Side-chain replacements in a minibinder against a Streptomyces OmpA family protein

The starting design, a 69-residue minibinder, sat with its helix against a helix of the target and its second strand paired with a target strand. The target was an OmpA family protein, possibly a single domain, from an unclassified Streptomyces. All structures and effects were computed by comparing predicted interfaces, and none was measured.

Target: MTFTADDARLAPGADRYLRPVADSLERCGTDVVVTITGHTARVGAGASGFALSGRRARAVSERLVRLGVSPALIGSVEGVGSTRPRVDNMPGGVFAERLARQNRRVEITVTPKEGPGRS

Starting binder: GVRRKEGEMKDPDEIADIMEHFLRRYKRATMTLTPDDDGNATLVVRIYDDDDPDLLLEEITFSYYAPPQ

Co-folded model of the target and the binder:
């Protein structure tokens, strides 16, 4: 299992969805930087999961490199734990697994290497 | 306008061709990988305007379903 509550391991079949990502990054050229950010669900009142989310981000980063992505493209690899939820998985203070699984994720962000006109 | 395109993860080359098409033109994108407990996964690709990082131009969802075999 990949990205369950306590797991950062990539499933054996992960290459099926990571290979197209790697190929696309390799073909886009060197004028971008890639940030890889790991996330967890919230499971209590406070922020948590920083180590686990870091391991998730690192697992994805290392696999993308093995699949051909230049390490020089990867500007940062970080875990933010439960501090940046996509959805509130504790509505009314009650854990909702359906929402939590949307927060258990890795985001791969592509931005211009020296972004023109950024304010 | 947001454009949305949904595809199944049946062929890695289909996904790569679509992603290459957008990433050759646009240099602001996110790819959100959300695996689940059953070996399935969702990959959501969001393409943003190069000059306005809040302007979503395309959102494409790919679904990977682990074979039951």
């Amino acid at each position: 299992m990949t990205f369950t509550a306590d797991d950062a391991r990539l499933a054996p079949g992960a290459d099926r969805y990571l290979r197209p990502v790697a190929d696309s990054l390799e073909r886009c050229g060197t004028d971008v930087v890639v940030t890889i950010t790991g996330h967890t669900a919230r499971v209590g009142a406070g922020a948590s999961g920083f180590a686990l989310s870091g391991r998730r981000a690192r697992a994805v980063s290392e696999r993308l490199v093995r699949l051909g992505v230049s390490p020089a493209l990867i500007g940062s690899v970080e875990g933010v734990g439960s501090t940046r939820p996509r959805v509130d998985n504790m509505p009314g203070g009650v854990f909702a697994e359906r929402l939590a699984r949307q927060n258990r994720r890795v985001e791969i962000t592509v931005t211009p290497k020296e972004g023109p006109g950024r304010s | 306008g947001v454009r949305r395109k949904e595809g199944e993860m049946k062929d890695p080359d289909e996904i790569a061709d679509i992603m290459e098409h957008f990433l050759r033109r646009y240099k602001r994108a996110t790819m959100t990988l959300t695996p689940d407990d059953d070996g399935n996964a969702t990959l959501v690709v969001r393409i943003y305007d190069d000059d306005d990082p809040d302007l979503l131009l395309e959102e494409i969802t790919f679904s990977y379903y682990a074979p039951p075999q």

The binder's helix covered target Pro20, Val21, Ser24, Arg27 and Cys28, while its strand formed backbone hydrogen bonds with target Val106, Ile108 and Val110. Each trial was made on the best design so far, called the parent.

Trial 1. M31P replaced a strand methionine that packed on target Val21 and Ile108 and paired with the Ile108 backbone. The change was a probable improvement and was carried forward. The binder shifted, Pro31 packed on and paired with target Val110, and binder Lys27 lost its salt bridge to target Asp31. Proline cannot donate a backbone hydrogen bond, which may have favored a new strand register.

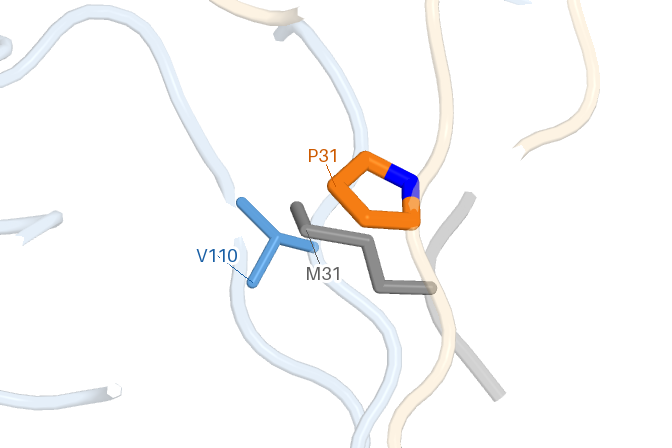
M31P beside target Val110, with the old binder laid onto the new pose (old side chain gray, new orange, target residues blue). Throughout, dashed lines are the polar contacts of just the one model drawn; the text goes by what most predictions agree on, which may be fewer bonds.

Trial 2. M19R replaced a helix methionine resting on target Val21 and Val110, and T42L a threonine grazing target Arg86. After these replacements, the binder likely bound far more loosely. No reliable placement emerged, plausibly because arginine brought a charge into a nonpolar patch, although T42L may have contributed.

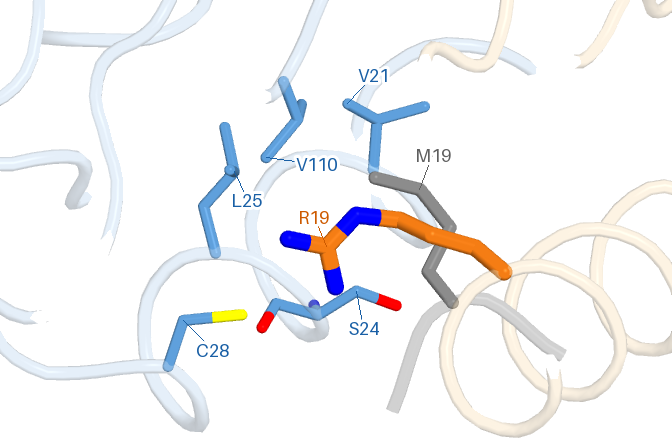
M19R with target Val21, Ser24, Leu25, Cys28 and Val110.

Trial 3. D17E lengthened an aspartate salt-bridged to target Arg27, and Y64F removed the hydroxyl from a tyrosine lying against target Tyr17. Introduced together, they were a predicted setback for binding. Glu17 held no steady contact and Phe64 only brushed Tyr17, so either loss could have been responsible.

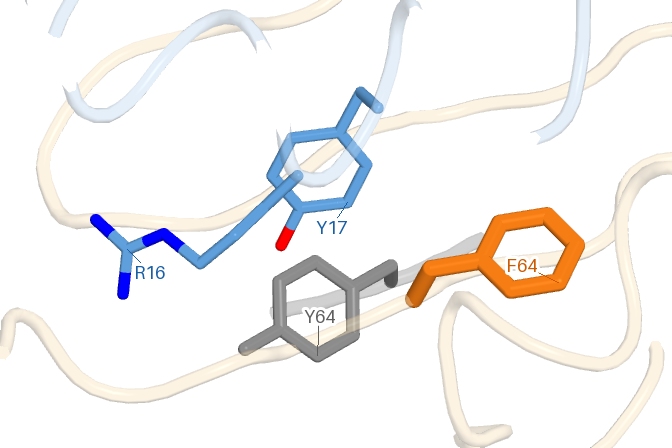
Y64F with target Arg16 and Tyr17.

Trial 4. M19K again replaced the methionine on target Val21 and Val110, while P53L altered a loop proline with no lasting target contact. The modelled interaction lost much of the parent's strength. The binder could not be placed with confidence, a second suggestion that position 19 tolerated positive charge poorly.

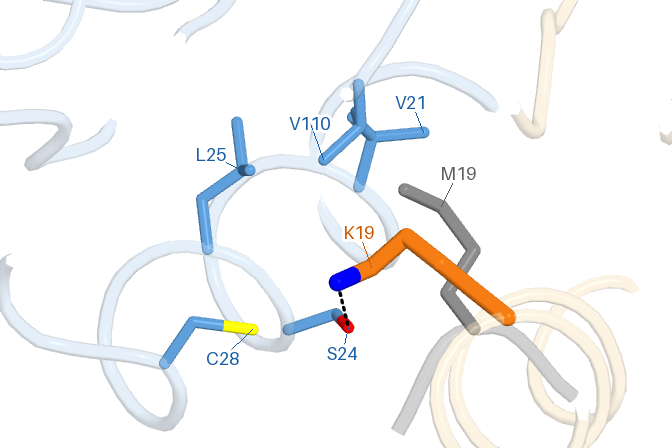
M19K with target Val21, Ser24, Leu25, Cys28 and Val110.

Trial 5. D13Y replaced an aspartate grazing target Pro20, and D37G one that packed on target Arg101 and formed a salt bridge with Arg104. The prediction was for essentially unaltered binding, and the parent was kept. Tyr13 packed on target Pro20 and Asp23 and hydrogen-bonded to Asp23 and Arg27, while Gly37 merely skimmed Thr2. A gain may have offset a loss.

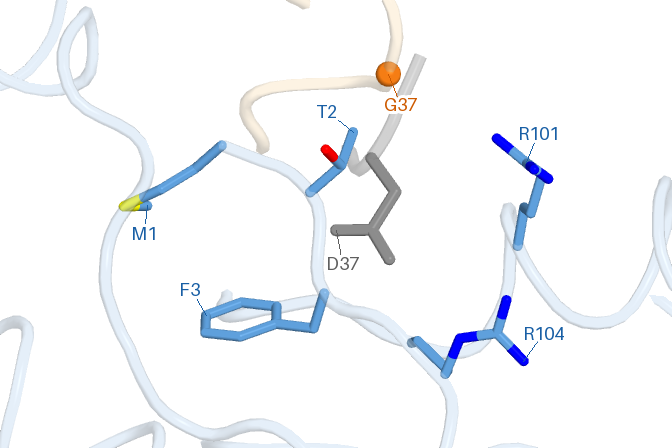
D37G with target Met1, Thr2, Phe3, Arg101 and Arg104.

Trial 6. E20K reversed the charge of a glutamate that lay against target Arg27 and Cys28 and formed a salt bridge with Arg27; D54S changed a loop residue without steady contact. In predicted binding, this was a large step backward from the parent. Lys20 hydrogen-bonded to the target Arg27 backbone, Ser54 remained unengaged, and the binder shifted. Loss of the charge pair was the likelier cause.

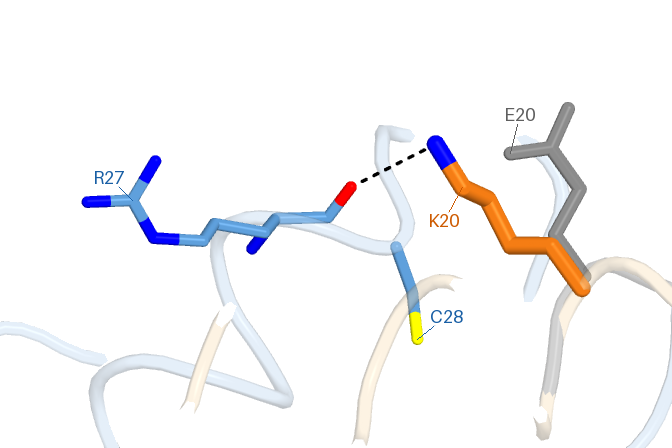
E20K with target Arg27 and Cys28, the old binder laid onto the new pose.

Trial 7. P12L replaced a helix proline packed on target Arg16 and Tyr17, and L23M a leucine on target Cys28 and Val110. The pair was a probable improvement, and this variant became the parent. Leu12 kept the proline's partners, and Met23 kept Val110. Binder Pro35 gained backbone pairing with target Val106, and binder Arg28 a salt bridge to target Glu114. The new side chains may have let the binder seat better, but neither was tested alone.

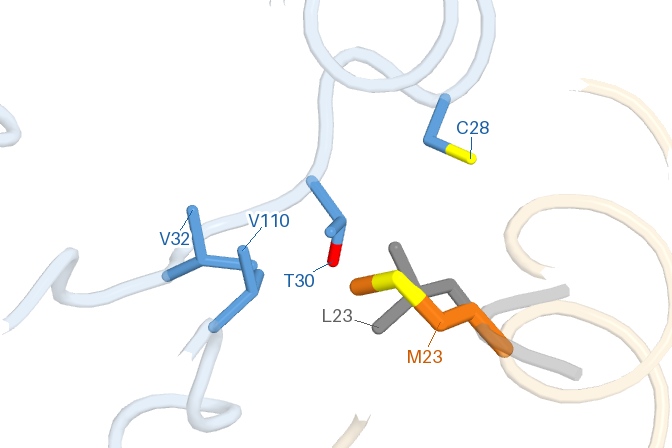
L23M with target Cys28, Thr30, Val32 and Val110.

Trial 8. K27E reversed the charge of a loop lysine that grazed target Pro112. Afterward the binder likely bound as before, and the parent stayed. Glu27 was equally peripheral, which probably made its charge unimportant.

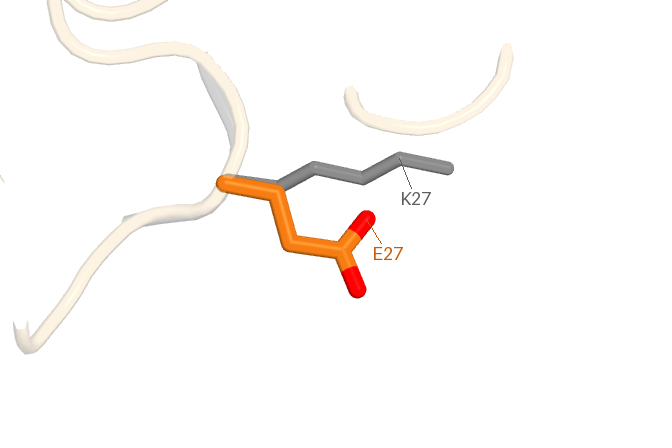
K27E, with no target residue near enough to draw.

Trial 9. L12N replaced the leucine on target Arg16 and Tyr17, and P53R a proline just touching target Glu114. Together they were a large predicted setback. Asn12 still met Tyr17 and hydrogen-bonded to the Arg16 backbone, but Arg53 lay near target Arg118, and the pairing with target Val106 disappeared. Reduced nonpolar packing, charge repulsion or both could explain this.

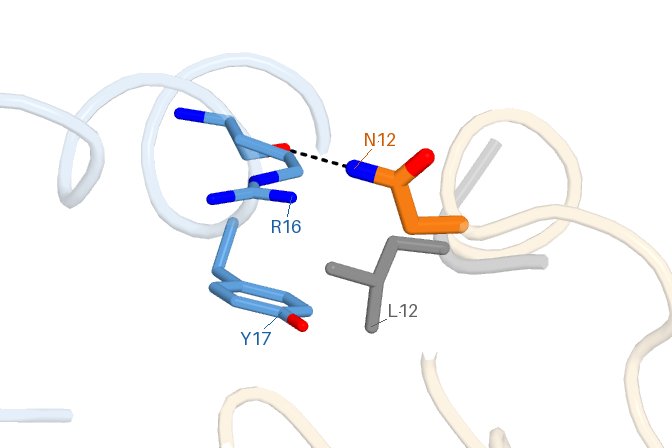
L12N with target Arg16 and Tyr17.

Trial 10. Y64I replaced a tyrosine that now hydrogen-bonded to target Arg16. The variant's computed interaction was far weaker than the parent's. Ile64 made no steady contact, and backbone bonds to target Met1 and Val106 were lost. Tyrosine's reach and hydroxyl probably helped anchor this end of the interface.

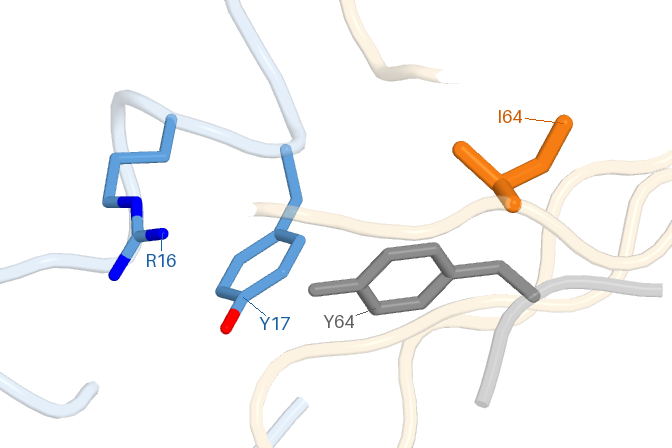
Y64I with target Arg16 and Tyr17.

Trial 11. L33V shortened a leucine that packed on target Val21 and paired with Ile108. D36Q replaced an aspartate that paired with target Met1 and touched Gln102. The model indicated severely impaired binding. It found no dependable pose, so no contacts were available to explain the result.

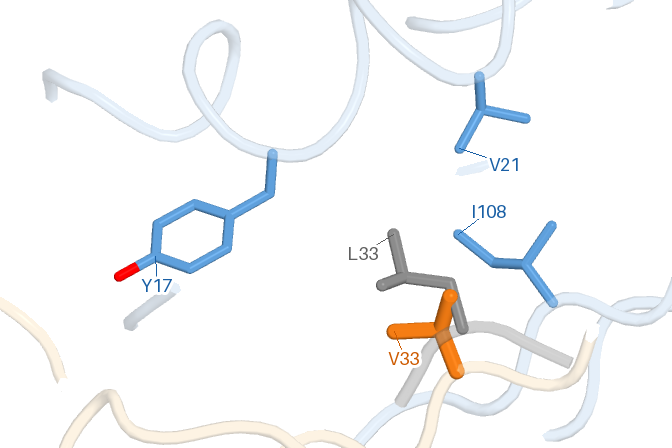
L33V with target Tyr17, Val21 and Ile108, the variant laid onto the parent's pose.

Trial 12. R28W replaced the arginine salt-bridged to target Glu114, and P53L the proline grazing that residue. In predicted binding, this was neither a gain nor a loss, and the parent was retained. Trp28 spread over target Pro112, Glu114, Gly115 and Pro116, and Leu53 met the last two. Packing may have compensated for the salt bridge. Tolerance of P53L here also pointed to M19K as the cause in trial 4.

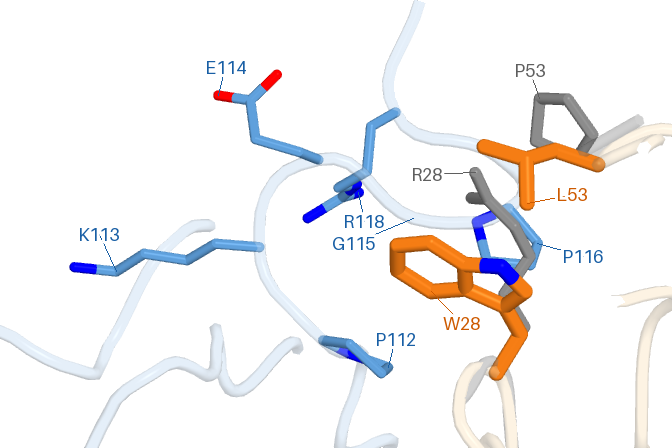
R28W and P53L with target Pro112 through Pro116 and Arg118.

Trial 13. T30S removed a methyl group from a strand threonine resting on target Thr111. This was a probable wash and was not carried forward. Ser30 hydrogen-bonded to target Thr111 and the Val110 backbone, suggesting that either small hydroxyl side chain sufficed.

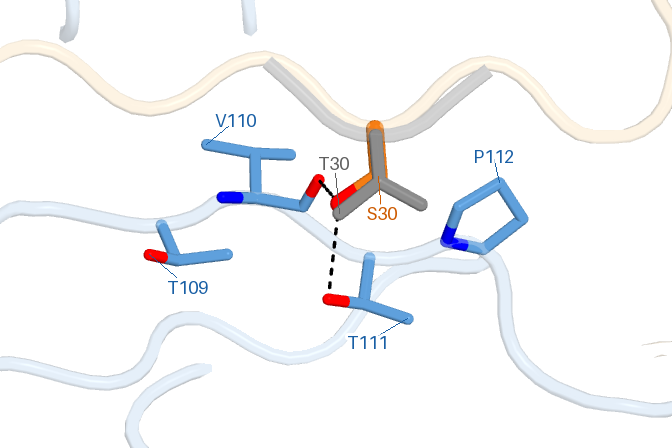
T30S with target Thr109, Val110, Thr111 and Pro112.

Trial 14. L12F and L33K replaced the leucines on target Arg16 and Tyr17 and on target Val21, respectively. After both, the binder likely bound much more loosely. Its placement became uncertain. A lysine facing nonpolar Val21 was a plausible cause, though phenylalanine's bulk could also have mattered.

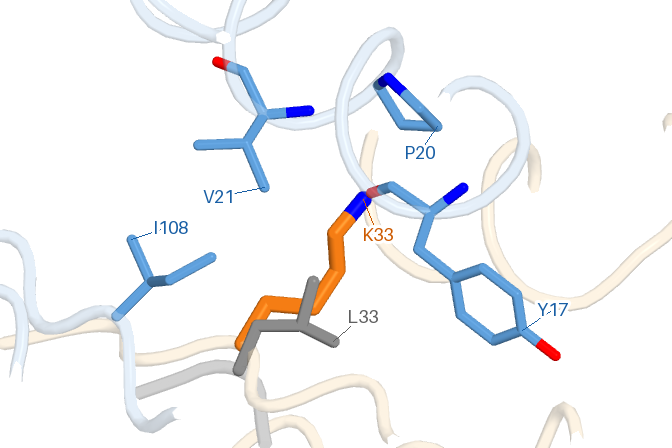
L33K with target Tyr17, Pro20, Val21 and Ile108, the variant laid onto the parent's pose.

Trial 15. E20F replaced the glutamate bridging to target Arg27, and G39M a glycine whose backbone hydrogen-bonded to target Tyr17. The combination was a major setback for modelled binding. Met39 kept that bond and added packing, while Phe20 lay on Arg27 without a charge to pair with it. The missing salt bridge, along with lost pairing at target Val106, may have outweighed the added contact.

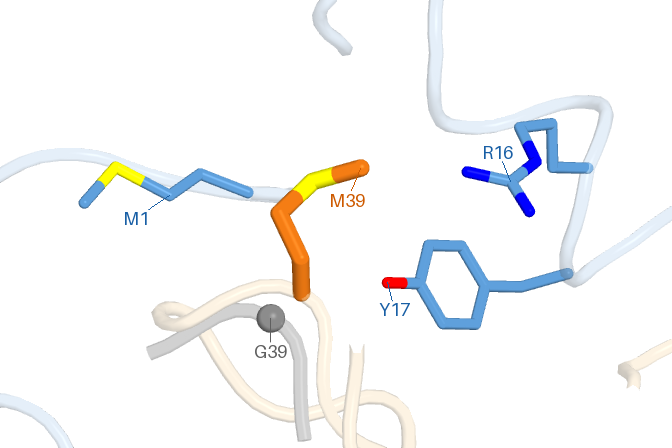
G39M with target Met1, Arg16 and Tyr17.

Trial 16. L33I replaced the leucine on target Val21, and D36Q the aspartate at target Met1 and Gln102. The predicted interaction fell far below the parent's strength. Ile33 kept the leucine's contacts, but Gln36 lost the Met1 backbone bond, and the binder's helix lost packing on target Pro20, Val21 and Cys28. Either Gln36 or isoleucine's branching near the backbone could have disturbed the fit.

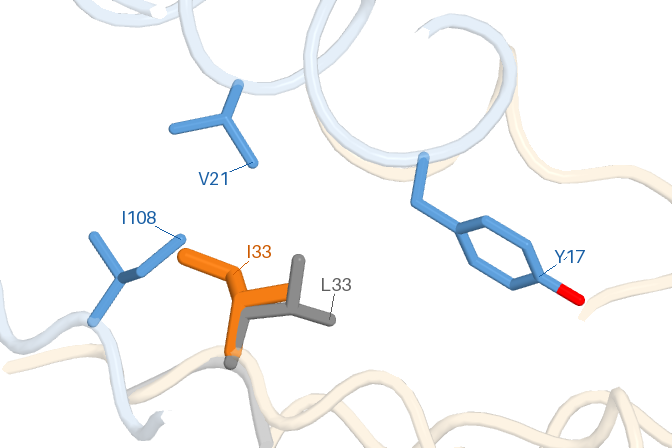
L33I with target Tyr17, Val21 and Ile108.

Trial 17. E20Q neutralized the glutamate paired with target Arg27, and L33V again shortened the leucine on target Val21. The prediction was for greatly impaired binding. Gln20 touched Arg27 and hydrogen-bonded to the target Ser24 backbone, but formed no salt bridge. Val33 kept its partners, yet pairing with target Val106 was lost. Both charge and shape may have contributed.

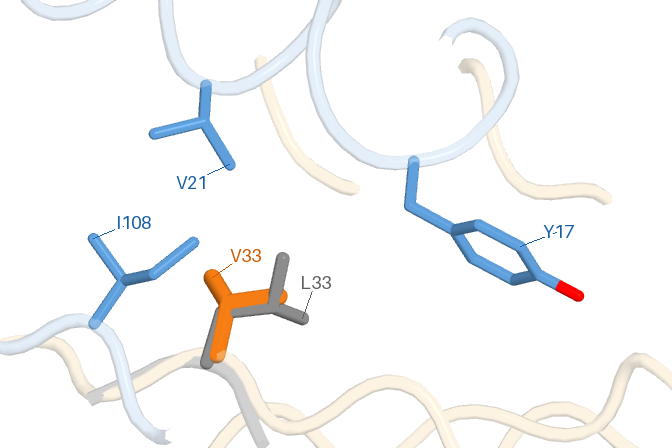
L33V with target Tyr17, Val21 and Ile108.

Trial 18. E20A truncated the glutamate at target Arg27 and Cys28, and A41V enlarged an alanine on target Tyr17. In computed binding, this was a long step backward from the parent. Val41 still met Tyr17, Ala20 made no steady contact, and helix packing on target Pro20 and Val21 diminished. Every variant lacking Glu20 fared much worse, implicating its salt bridge, although each carried a second replacement.

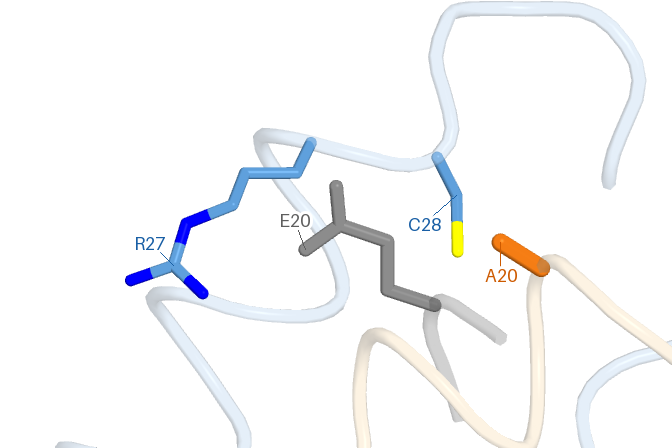
E20A with target Arg27 and Cys28.

The best design came from trial 7 and carried M31P, P12L and L23M. Its interface was confidently modelled, and it was predicted to bind far better than the starting design.

Final binder: GVRRKEGEMKDLDEIADIMEHFMRRYKRATPTLTPDDDGNATLVVRIYDDDDPDLLLEEITFSYYAPPQ

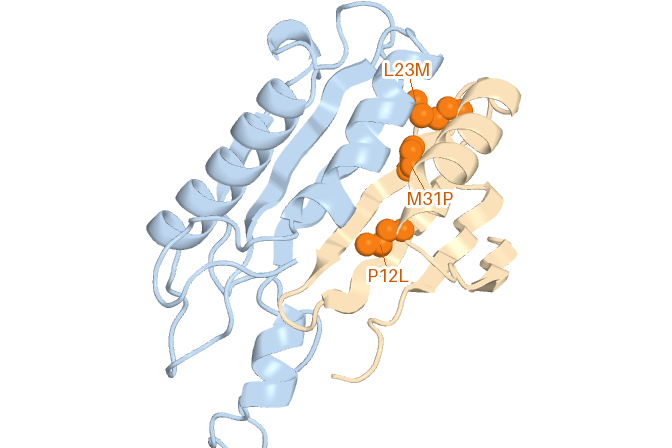
The final complex, with the target pale blue, the binder pale orange and side chains differing from the start as orange spheres.

For this target, the predictions favored a binder strand paired with target Val106, Ile108 and Val110, with proline at binder position 31. They also favored nonpolar side chains at binder positions 12, 19, 23 and 33: leucine against target Arg16 and Tyr17, methionines against Val21 and Val110, and leucine against Val21. Around this core, the preferred binder residues were Glu20 and probably Asp17 facing target Arg27, Tyr64 reaching target Arg16, and Asp36 at target Met1 and Gln102. Binder positions 27 and 30 tolerated the changes tried, as did the pairs 13 with 37 and 28 with 53.

The predictions argued against positive charge at binder positions 19 and 33, valine or isoleucine at 33, removing the acid at 20, and isoleucine at 64. Among these warnings, only the last rested on a replacement tested alone.